# Side-chain replacements in a minibinder against a Paenibacillaceae glutaredoxin domain

The starting design is a helical minibinder of 94 residues that lays its first two helices against a glutaredoxin domain-containing protein from Paenibacillaceae. All structures and binding changes described here are computational predictions, unconfirmed by measurement.

Target sequence: MSDINQTEPIRIYTIPTCSDCHFAKRYFNEKKIAFIEFNCEEDMKYAEEVLELTGKQIVPTIVIQEKVFIGFAENLNEISKLLQ

Starting design: SNSERRAYKLLQIEQKFRELRTVDRAIERGFSRNFIREYLIVMVPFMIEVFADFDTSELRRIMRELKENEDLSKEEFRRKIRKMKRFLRRVEAQ

Predicted starting complex, target first:
């Protein structure tokens, strides 16, 4: 299995009403891939981190092995390939 | 404040437009109809929740049609997406 699940979990930045975020979390849960959720509505620091990472306040922002993805469904093919 | 509440609502509108553009692109790229259907089934309830102060009857019809029809065509998905975008434009104008 990939070392990504044991050494550094996926980070996902979200808001509660983001449907793309929900789909991302469902995908990770169904594949039993560990992740840490940063809810930007609970703490504005997380929204600041997204801005620092991407220059934009767009969710979901997903960090996998230092690669940063803006959006989930748009990047699904690349994300799935990386997580093989 | 009312100013902050309005700003948040506008951000929600922009987020939903982005998600709808993502679905359009997924259709163009040949994603399965089941993927498109499931994505919209997740999106519509959030739209109803966020924009509950508006007339959401068309969104509720769209949700019903999505749940009852597992074999919708790409064109039927595009028509529903156009209706969802029209809803967002009405909300934005108000």
């Amino acid at each position: 299995m990939s070392d990504i699940n044991q050494t550094e979990p996926i980070r996902i930045y979200t808001i509660p009403t983001c449907s793309d975020c929900h789909f991302a979390k469902r995908y990770f849960n169904e594949k039993k891939i560990a992740f840490i959720e940063f809810n930007c509505e609970e703490d504005m620091k997380y929204a600041e981190e997204v801005l620092e990472l991407t220059g934009k306040q767009i969710v979901p922002t997903i960090v996998i092995q230092e690669k940063v993805f803006i959006g989930f469904a748009e990047n699904l093919n690349e994300i799935s390939k990386l997580l093989q | 404040s009312n100013s902050e509440r309005r700003a948040y609502k506008l951000l929600q509108i922009e987020q939903k437009f982005r998600e709808l553009r993502t679905v359009d692109r997924a259709i163009e790229r040949g994603f399965s109809r089941n993927f498109i259907r499931e994505y919209l089934i997740v999106m519509v309830p959030f739209m109803i929740e966020v924009f509950a102060d508006f007339d959401t009857s068309e969104l509720r019809r769209i949700m019903r049609e999505l749940k009852e029809n597992e074999d919708l065509s790409k064109e039927e998905f595009r028509r529903k997406i156009r209706k969802m975008k029209r809803f967002l434009r009405r909300v934005e104008a108000q």

Binder helix 1 runs along the target's loops, from Tyr8 at target Glu41 to Arg25 and Arg29 at target Glu74. Midway, Glu19 hydrogen-bonds to the backbone of target Ser19 and Asp20, where a helix begins. Binder helix 2 covers that helix and the nearby target Thr17.

Each candidate is built on and compared with the template, the best design up to that point. Residues belong to the binder unless marked as the target's.

## Phe35Glu and Phe46Tyr

If the binder takes on Phe35Glu and Phe46Tyr, its predicted engagement with the target is greatly impaired. In the template, Phe35 lies against target Phe23 and Leu76, and Phe46 covers target Thr17, Ser19 and His22. The candidate cannot be placed reliably, so its contacts are unknown. A carboxylate plausibly suits the hydrophobic patch poorly, although the added hydroxyl may also contribute.

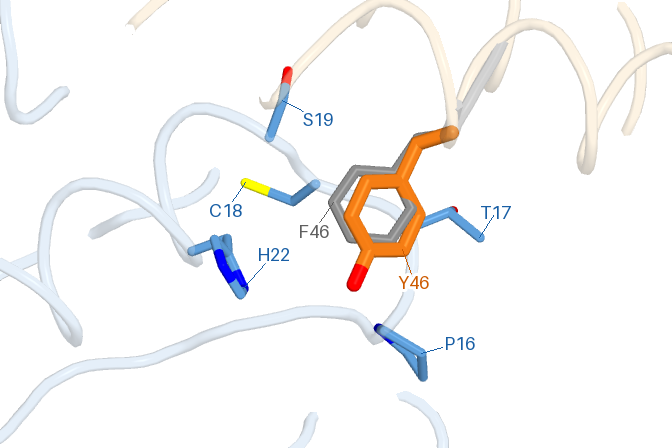
Phe46Tyr, overlaid on the template's pose, with the old side chain gray, the new one orange and target residues, including Thr17, Ser19 and His22, blue. The close-ups each come from a single predicted structure, whose polar contacts are dashed; the text follows the consensus of the predictions, so the two can differ.

## Lys16Met and Phe35His

Modelling Lys16Met with Phe35His suggests much poorer binding. No dependable arrangement emerges, but methionine cannot reproduce a lysine side chain's hydrogen bond to the backbone of target Thr17. Histidine also offers target Phe23 and Leu76 a more polar ring. Either change could be responsible.

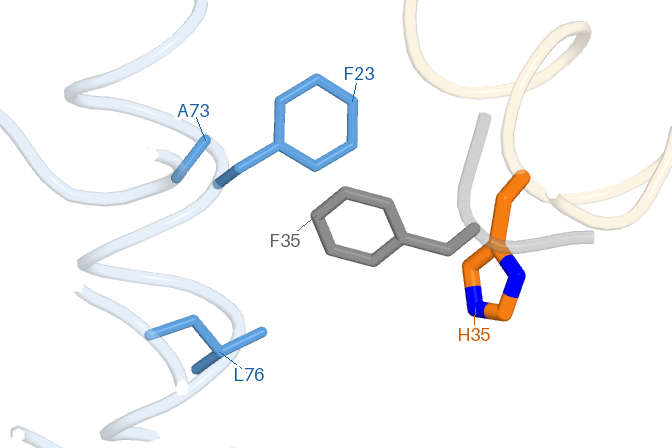
Phe35His beside target Phe23, Ala73 and Leu76.

## Gln12His and Phe31Ala

Following Gln12His and Phe31Ala, predicted binding is reduced. Gln12 hydrogen-bonds to target Thr17 in the template, while the loop residue Phe31 grazes target Ala73, Leu76 and Asn77. The candidate's position is uncertain. Losing the ring might loosen the turn between the helices, but the two effects cannot be separated.

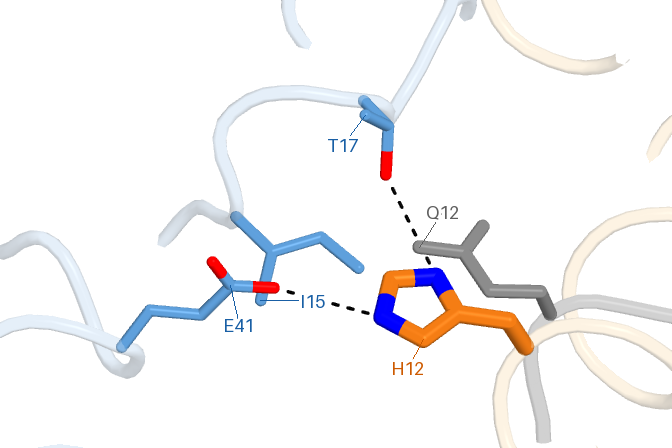
Gln12His beside target Ile15, Thr17 and Glu41.

## Glu19Met, Thr22Leu and Glu49Tyr

With Glu19Met, Thr22Leu and Glu49Tyr, engagement is expected to be severely impaired. The complex is poorly defined, and methionine cannot supply the hydrogen bonds that Glu19 makes to target Ser19 and Asp20. That is a plausible cause, though leucine also adds bulk where Thr22 meets target Ala73 and Glu74. Glu49 only skirts target Thr17.

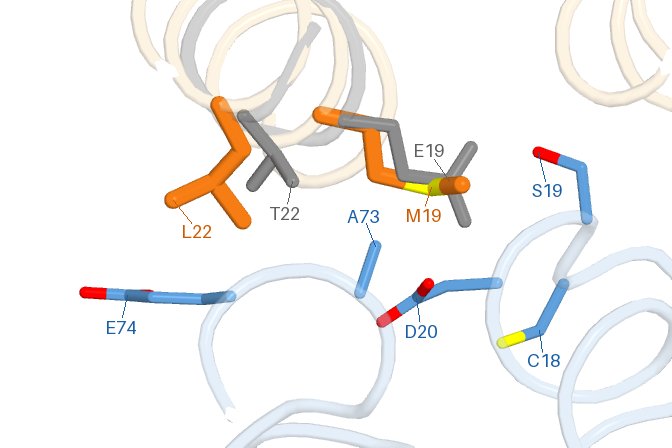
Glu19Met and Thr22Leu, overlaid on the template's pose, near target Ser19, Asp20, Ala73 and Glu74.

## Tyr8Trp and Glu19Asn

Calculations on Tyr8Trp with Glu19Asn suggest much poorer binding. Tyr8 originally touches and hydrogen-bonds to target Glu41, and the new contacts cannot be assigned. Asparagine, shorter than glutamate and neutral, may be a poorer partner for the start of the target helix, where backbone amides attract negative charge.

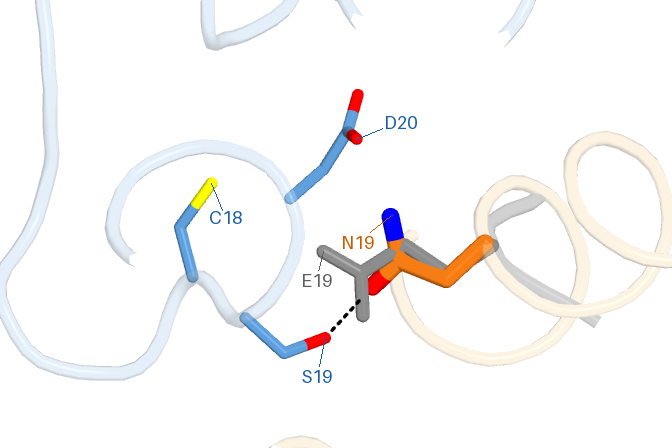
Glu19Asn beside target Cys18, Ser19 and Asp20.

## Lys16Gly and Met43Leu

After Lys16Gly and Met43Leu, computed binding falls sharply. The template uses Lys16 to reach the backbone of target Thr17 and Met43 to cover target Ser19, while the candidate finds no convincing placement. Glycine may destabilize helix 1, or branched leucine may fit less well than methionine.

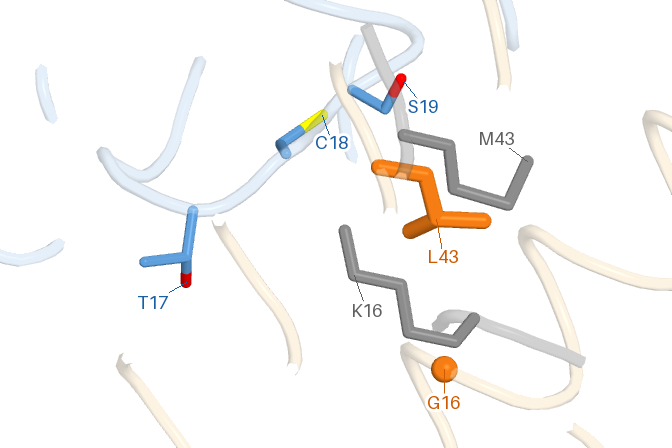
Lys16Gly and Met43Leu near target Thr17, Cys18 and Ser19.

## Phe35Met, Glu38Asp and Val50Ile

If helix 2 takes on Phe35Met, Glu38Asp and Val50Ile, engagement is predicted to suffer. The replacements alter the ring against target Phe23 and Leu76, the salt bridge to target Arg26 and the contact with target Thr17, respectively. Aspartate may be too short for the bridge, but the geometry is too uncertain to tell. The starting design remains the template.

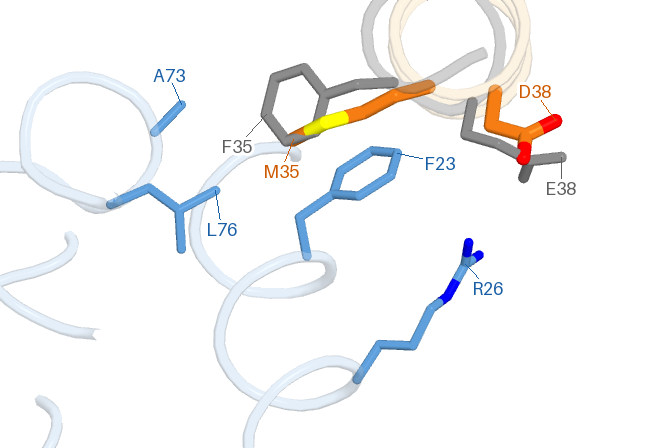
Phe35Met and Glu38Asp near target Phe23, Arg26 and Leu76.

## Tyr8Trp, Lys16Phe and Pro45Gly

Modelling Tyr8Trp, Lys16Phe and Pro45Gly suggests much better binding. Trp8 rests against target Glu41 without the former hydrogen bond, Phe16 only brushes target Thr17, and Met43 leaves target Ser19. These contacts do not explain the gain. Position 45 makes no lasting contact, but removing its proline may relieve strain in helix 2. All three replacements enter the template.

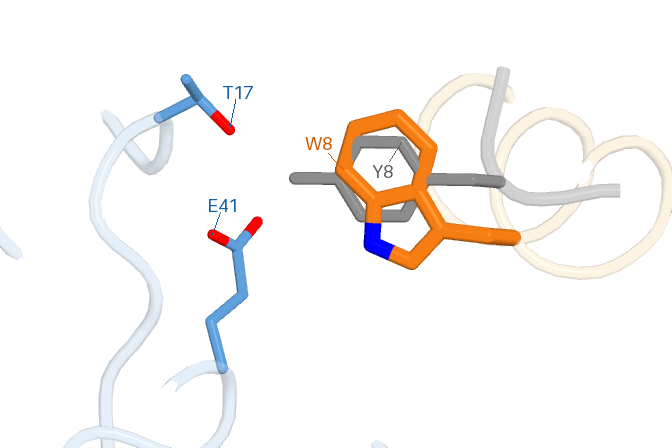
Tyr8Trp beside target Thr17 and Glu41.

## Glu14Arg and Val23Ala

Following Glu14Arg and Val23Ala, predicted binding is enhanced. Neither helix 1 position consistently meets the target before or after, so the effect appears indirect. Phe35 gains contact with target Phe23, and target Ser19 gains Met43 as a neighbour and a backbone hydrogen bond with Tyr39, while its side chain loses the bond to Glu19. Both replacements are carried forward.

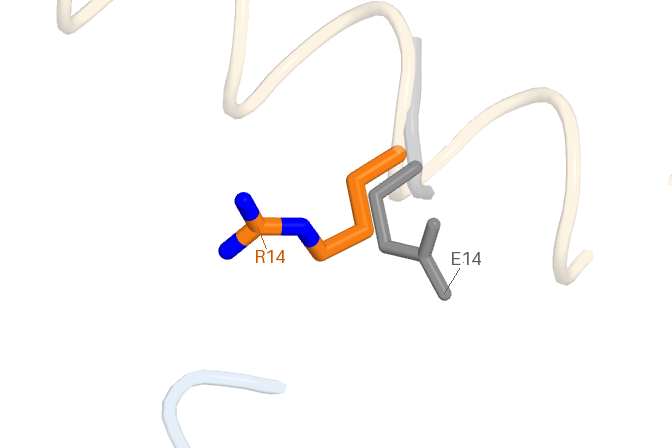
Glu14Arg, with no target residue near enough to be drawn.

## Glu19Asn and Arg25Ile

If the binder adopts Glu19Asn and Arg25Ile, engagement is expected to be impaired. Asn19 hydrogen-bonds to target Ser19 but gives up the backbone bonds to target Ser19 and Asp20. Ile25 still touches target Glu74, without a salt bridge. The lost backbone bonds offer an explanation consistent with the earlier position 19 candidates.

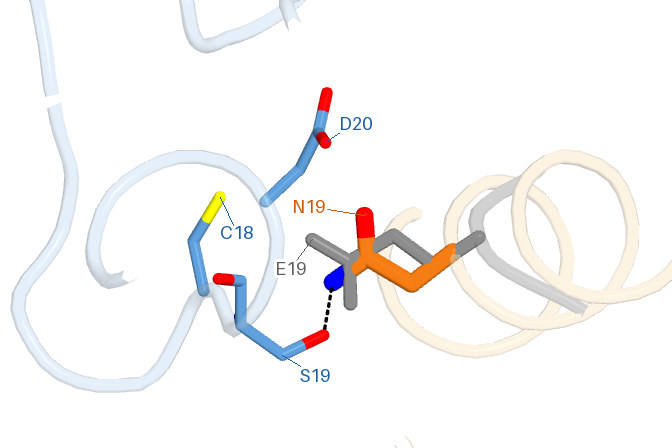
Glu19Asn with target Cys18, Ser19 and Asp20.

## Gln12His and Arg18Phe

Calculations on Gln12His with Arg18Phe predict better binding. His12 keeps the hydrogen bond to target Thr17, adds one to target Glu41 and leans on target Ile15. Where Arg18 meets only target Ile58, Phe18 also reaches target Ile70 and Gly71, a nonpolar surface that plausibly suits an aromatic ring. Arg14 now touches target Ile58 too. This candidate becomes the template.

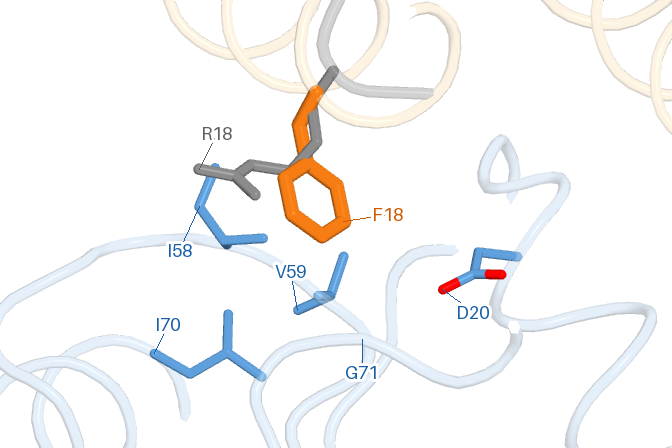
Arg18Phe among target Ile58, Val59, Ile70 and Gly71.

## Phe46Gly, Ile62Val and Glu70Pro

After Phe46Gly, Ile62Val and Glu70Pro, computed binding is essentially unaltered. Phe46 covers target Thr17, Cys18 and Ser19, whereas glycine retains only a glancing contact with the first, and His12 loses its bond to target Thr17. Positions 62, in helix 3, and 70, in a loop, stay off the interface. The ring thus seems dispensable, unless the other replacements compensate. The template is retained.

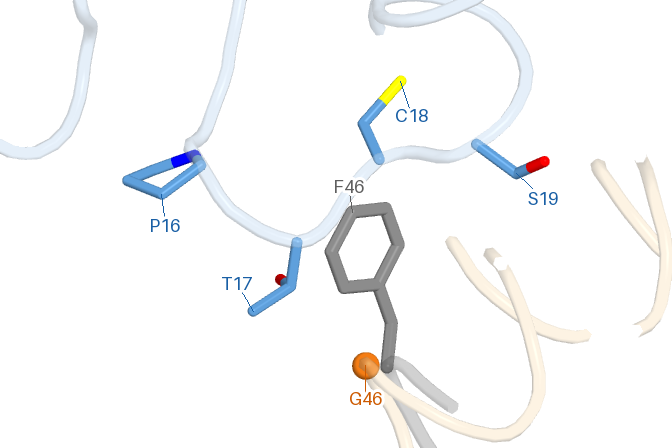
Phe46Gly beside target Thr17, Cys18 and Ser19.

## His12Gln and Gln15Asn

With His12Gln and Gln15Asn, engagement is expected to be preserved. Asn15 keeps the backbone hydrogen bond and contact with target Val59. Gln12 holds only target Thr17, while Trp8 trades its hydrogen bond for packing against target Ile15 and Glu41. Tolerance of this reversal hints that Phe18 supplies more of the earlier gain than His12. Neither replacement is kept.

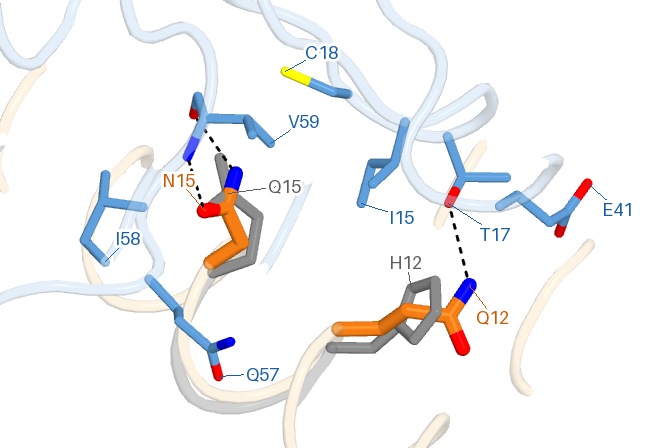
His12Gln and Gln15Asn near target Ile15, Thr17, Glu41 and Val59.

## Arg25Leu and Arg29Asn

Modelling Arg25Leu with Arg29Asn suggests roughly unchanged binding. Both arginines' salt bridges to target Glu74 disappear, with Leu25 still touching that residue and Asn29 disengaged. Arg21 forms a new bridge to it, which may offset the loss. The template stays as it is.

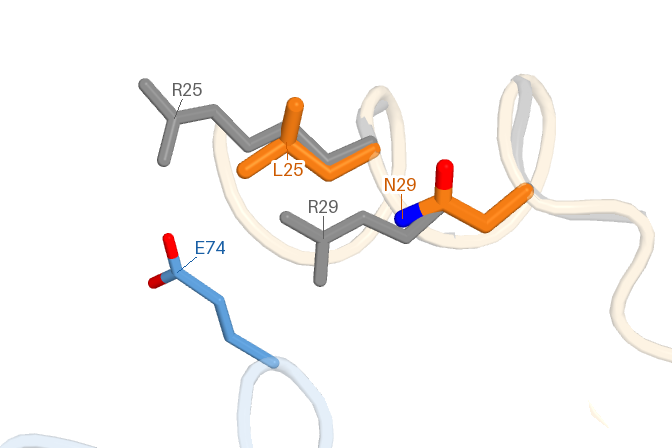
Arg25Leu and Arg29Asn near target Glu74.

## Phe18Glu and Phe46Ile

Following Phe18Glu and Phe46Ile, predicted binding is greatly reduced. Glu18 abandons target Ile58, Ile70 and Gly71, as might be expected of a charge facing a nonpolar patch. Ile46 touches target Thr17, Ser19 and His22 but loses target Cys18. Trp8 and His12 also lose their hydrogen bonds to target Glu41, so the disturbance extends beyond the replaced positions.

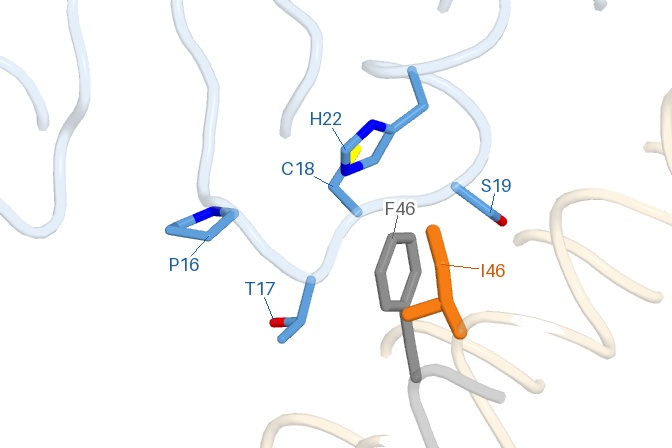
Phe46Ile beside target Thr17, Cys18, Ser19 and His22.

## Arg14Glu and Phe46Ile

If the binder takes on Arg14Glu and Phe46Ile, engagement is predicted to be severely impaired. Glu14 maintains contact with target Ile58, but Ile46 and Glu19 both lose target Cys18, and the bonds from Trp8 and His12 to target Glu41 vanish again. The recurrence casts suspicion on isoleucine, although the charge reversal may contribute.

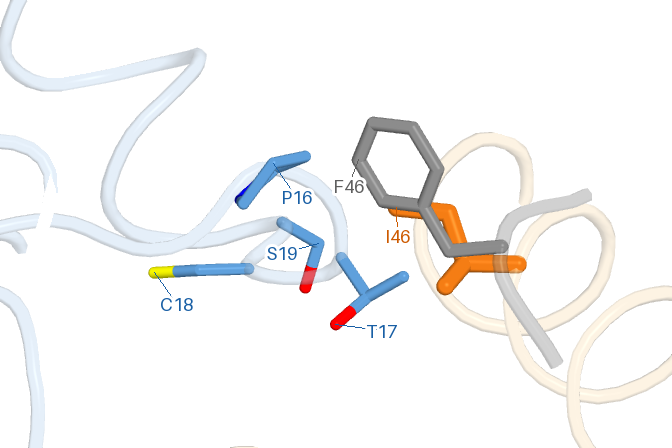
Phe46Ile with target Pro16, Thr17, Cys18 and Ser19.

## Phe16Leu, Phe46Val and Val50Leu

Calculations on Phe16Leu, Phe46Val and Val50Leu predict much poorer binding. Val46 keeps target Thr17 but loses target Cys18 and Ser19. Leu50 has a fainter contact with target Thr17 than valine does, and Leu16 loses an already marginal one. Because glycine is tolerated at position 46, an awkward β-branched shape is a likelier explanation than lost contact alone.

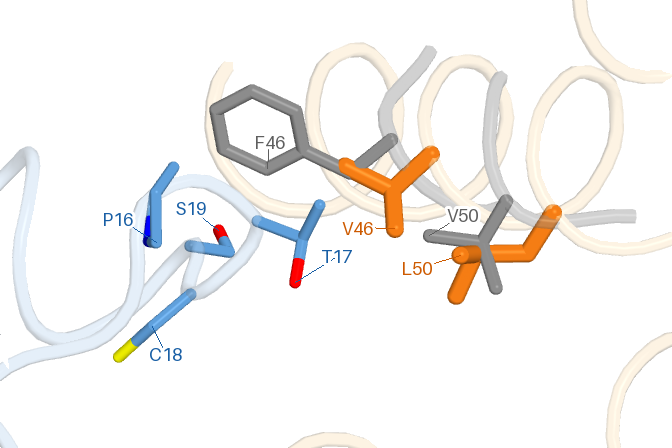
Phe46Val and Val50Leu near target Pro16, Thr17, Cys18 and Ser19.

## The final design and what the target favors

The best design overall is the template formed by Gln12His and Arg18Phe, which also carries Tyr8Trp, Glu14Arg, Lys16Phe, Val23Ala and Pro45Gly. It is predicted to bind far better than the starting design, and its interface is modelled with confidence.

Final design: SNSERRAWKLLHIRQFFFELRTADRAIERGFSRNFIREYLIVMVGFMIEVFADFDTSELRRIMRELKENEDLSKEEFRRKIRKMKRFLRRVEAQ

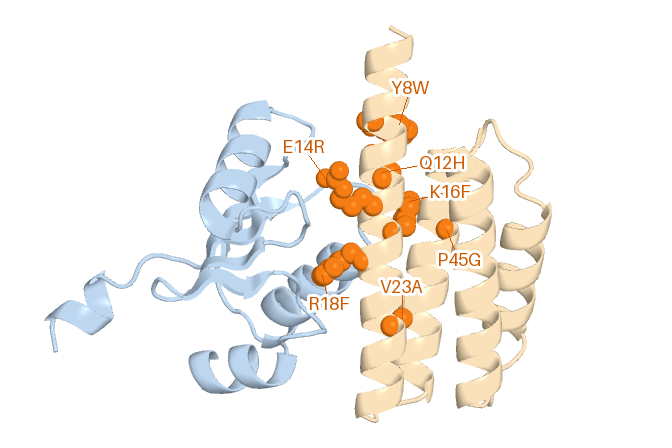
The final complex, with the target pale blue, the binder pale orange and side chains that differ from the start as orange spheres.

On helix 1, the predictions favor glutamate at position 19, bonded to the backbone of target Ser19 and Asp20, and an aromatic ring at 18 over target Ile58, Ile70 and Gly71. Histidine or glutamine at 12 serves target Thr17, either amide at 15 serves target Val59, and Trp8 bonds to target Glu41. An arginine bridges to target Glu74, though its position appears flexible.

On helix 2, the favored designs surround target Phe23 with Phe35, Tyr39 and Val42, pair Glu38 with target Arg26, and lack proline at 45. Position 46 accommodates phenylalanine or even glycine.

The predictions argue against neutral replacements at 19, polar residues at 35, an acid at 18, and β-branched residues or possibly tyrosine at 46. Since every candidate combines replacements, each of these preferences remains an inference.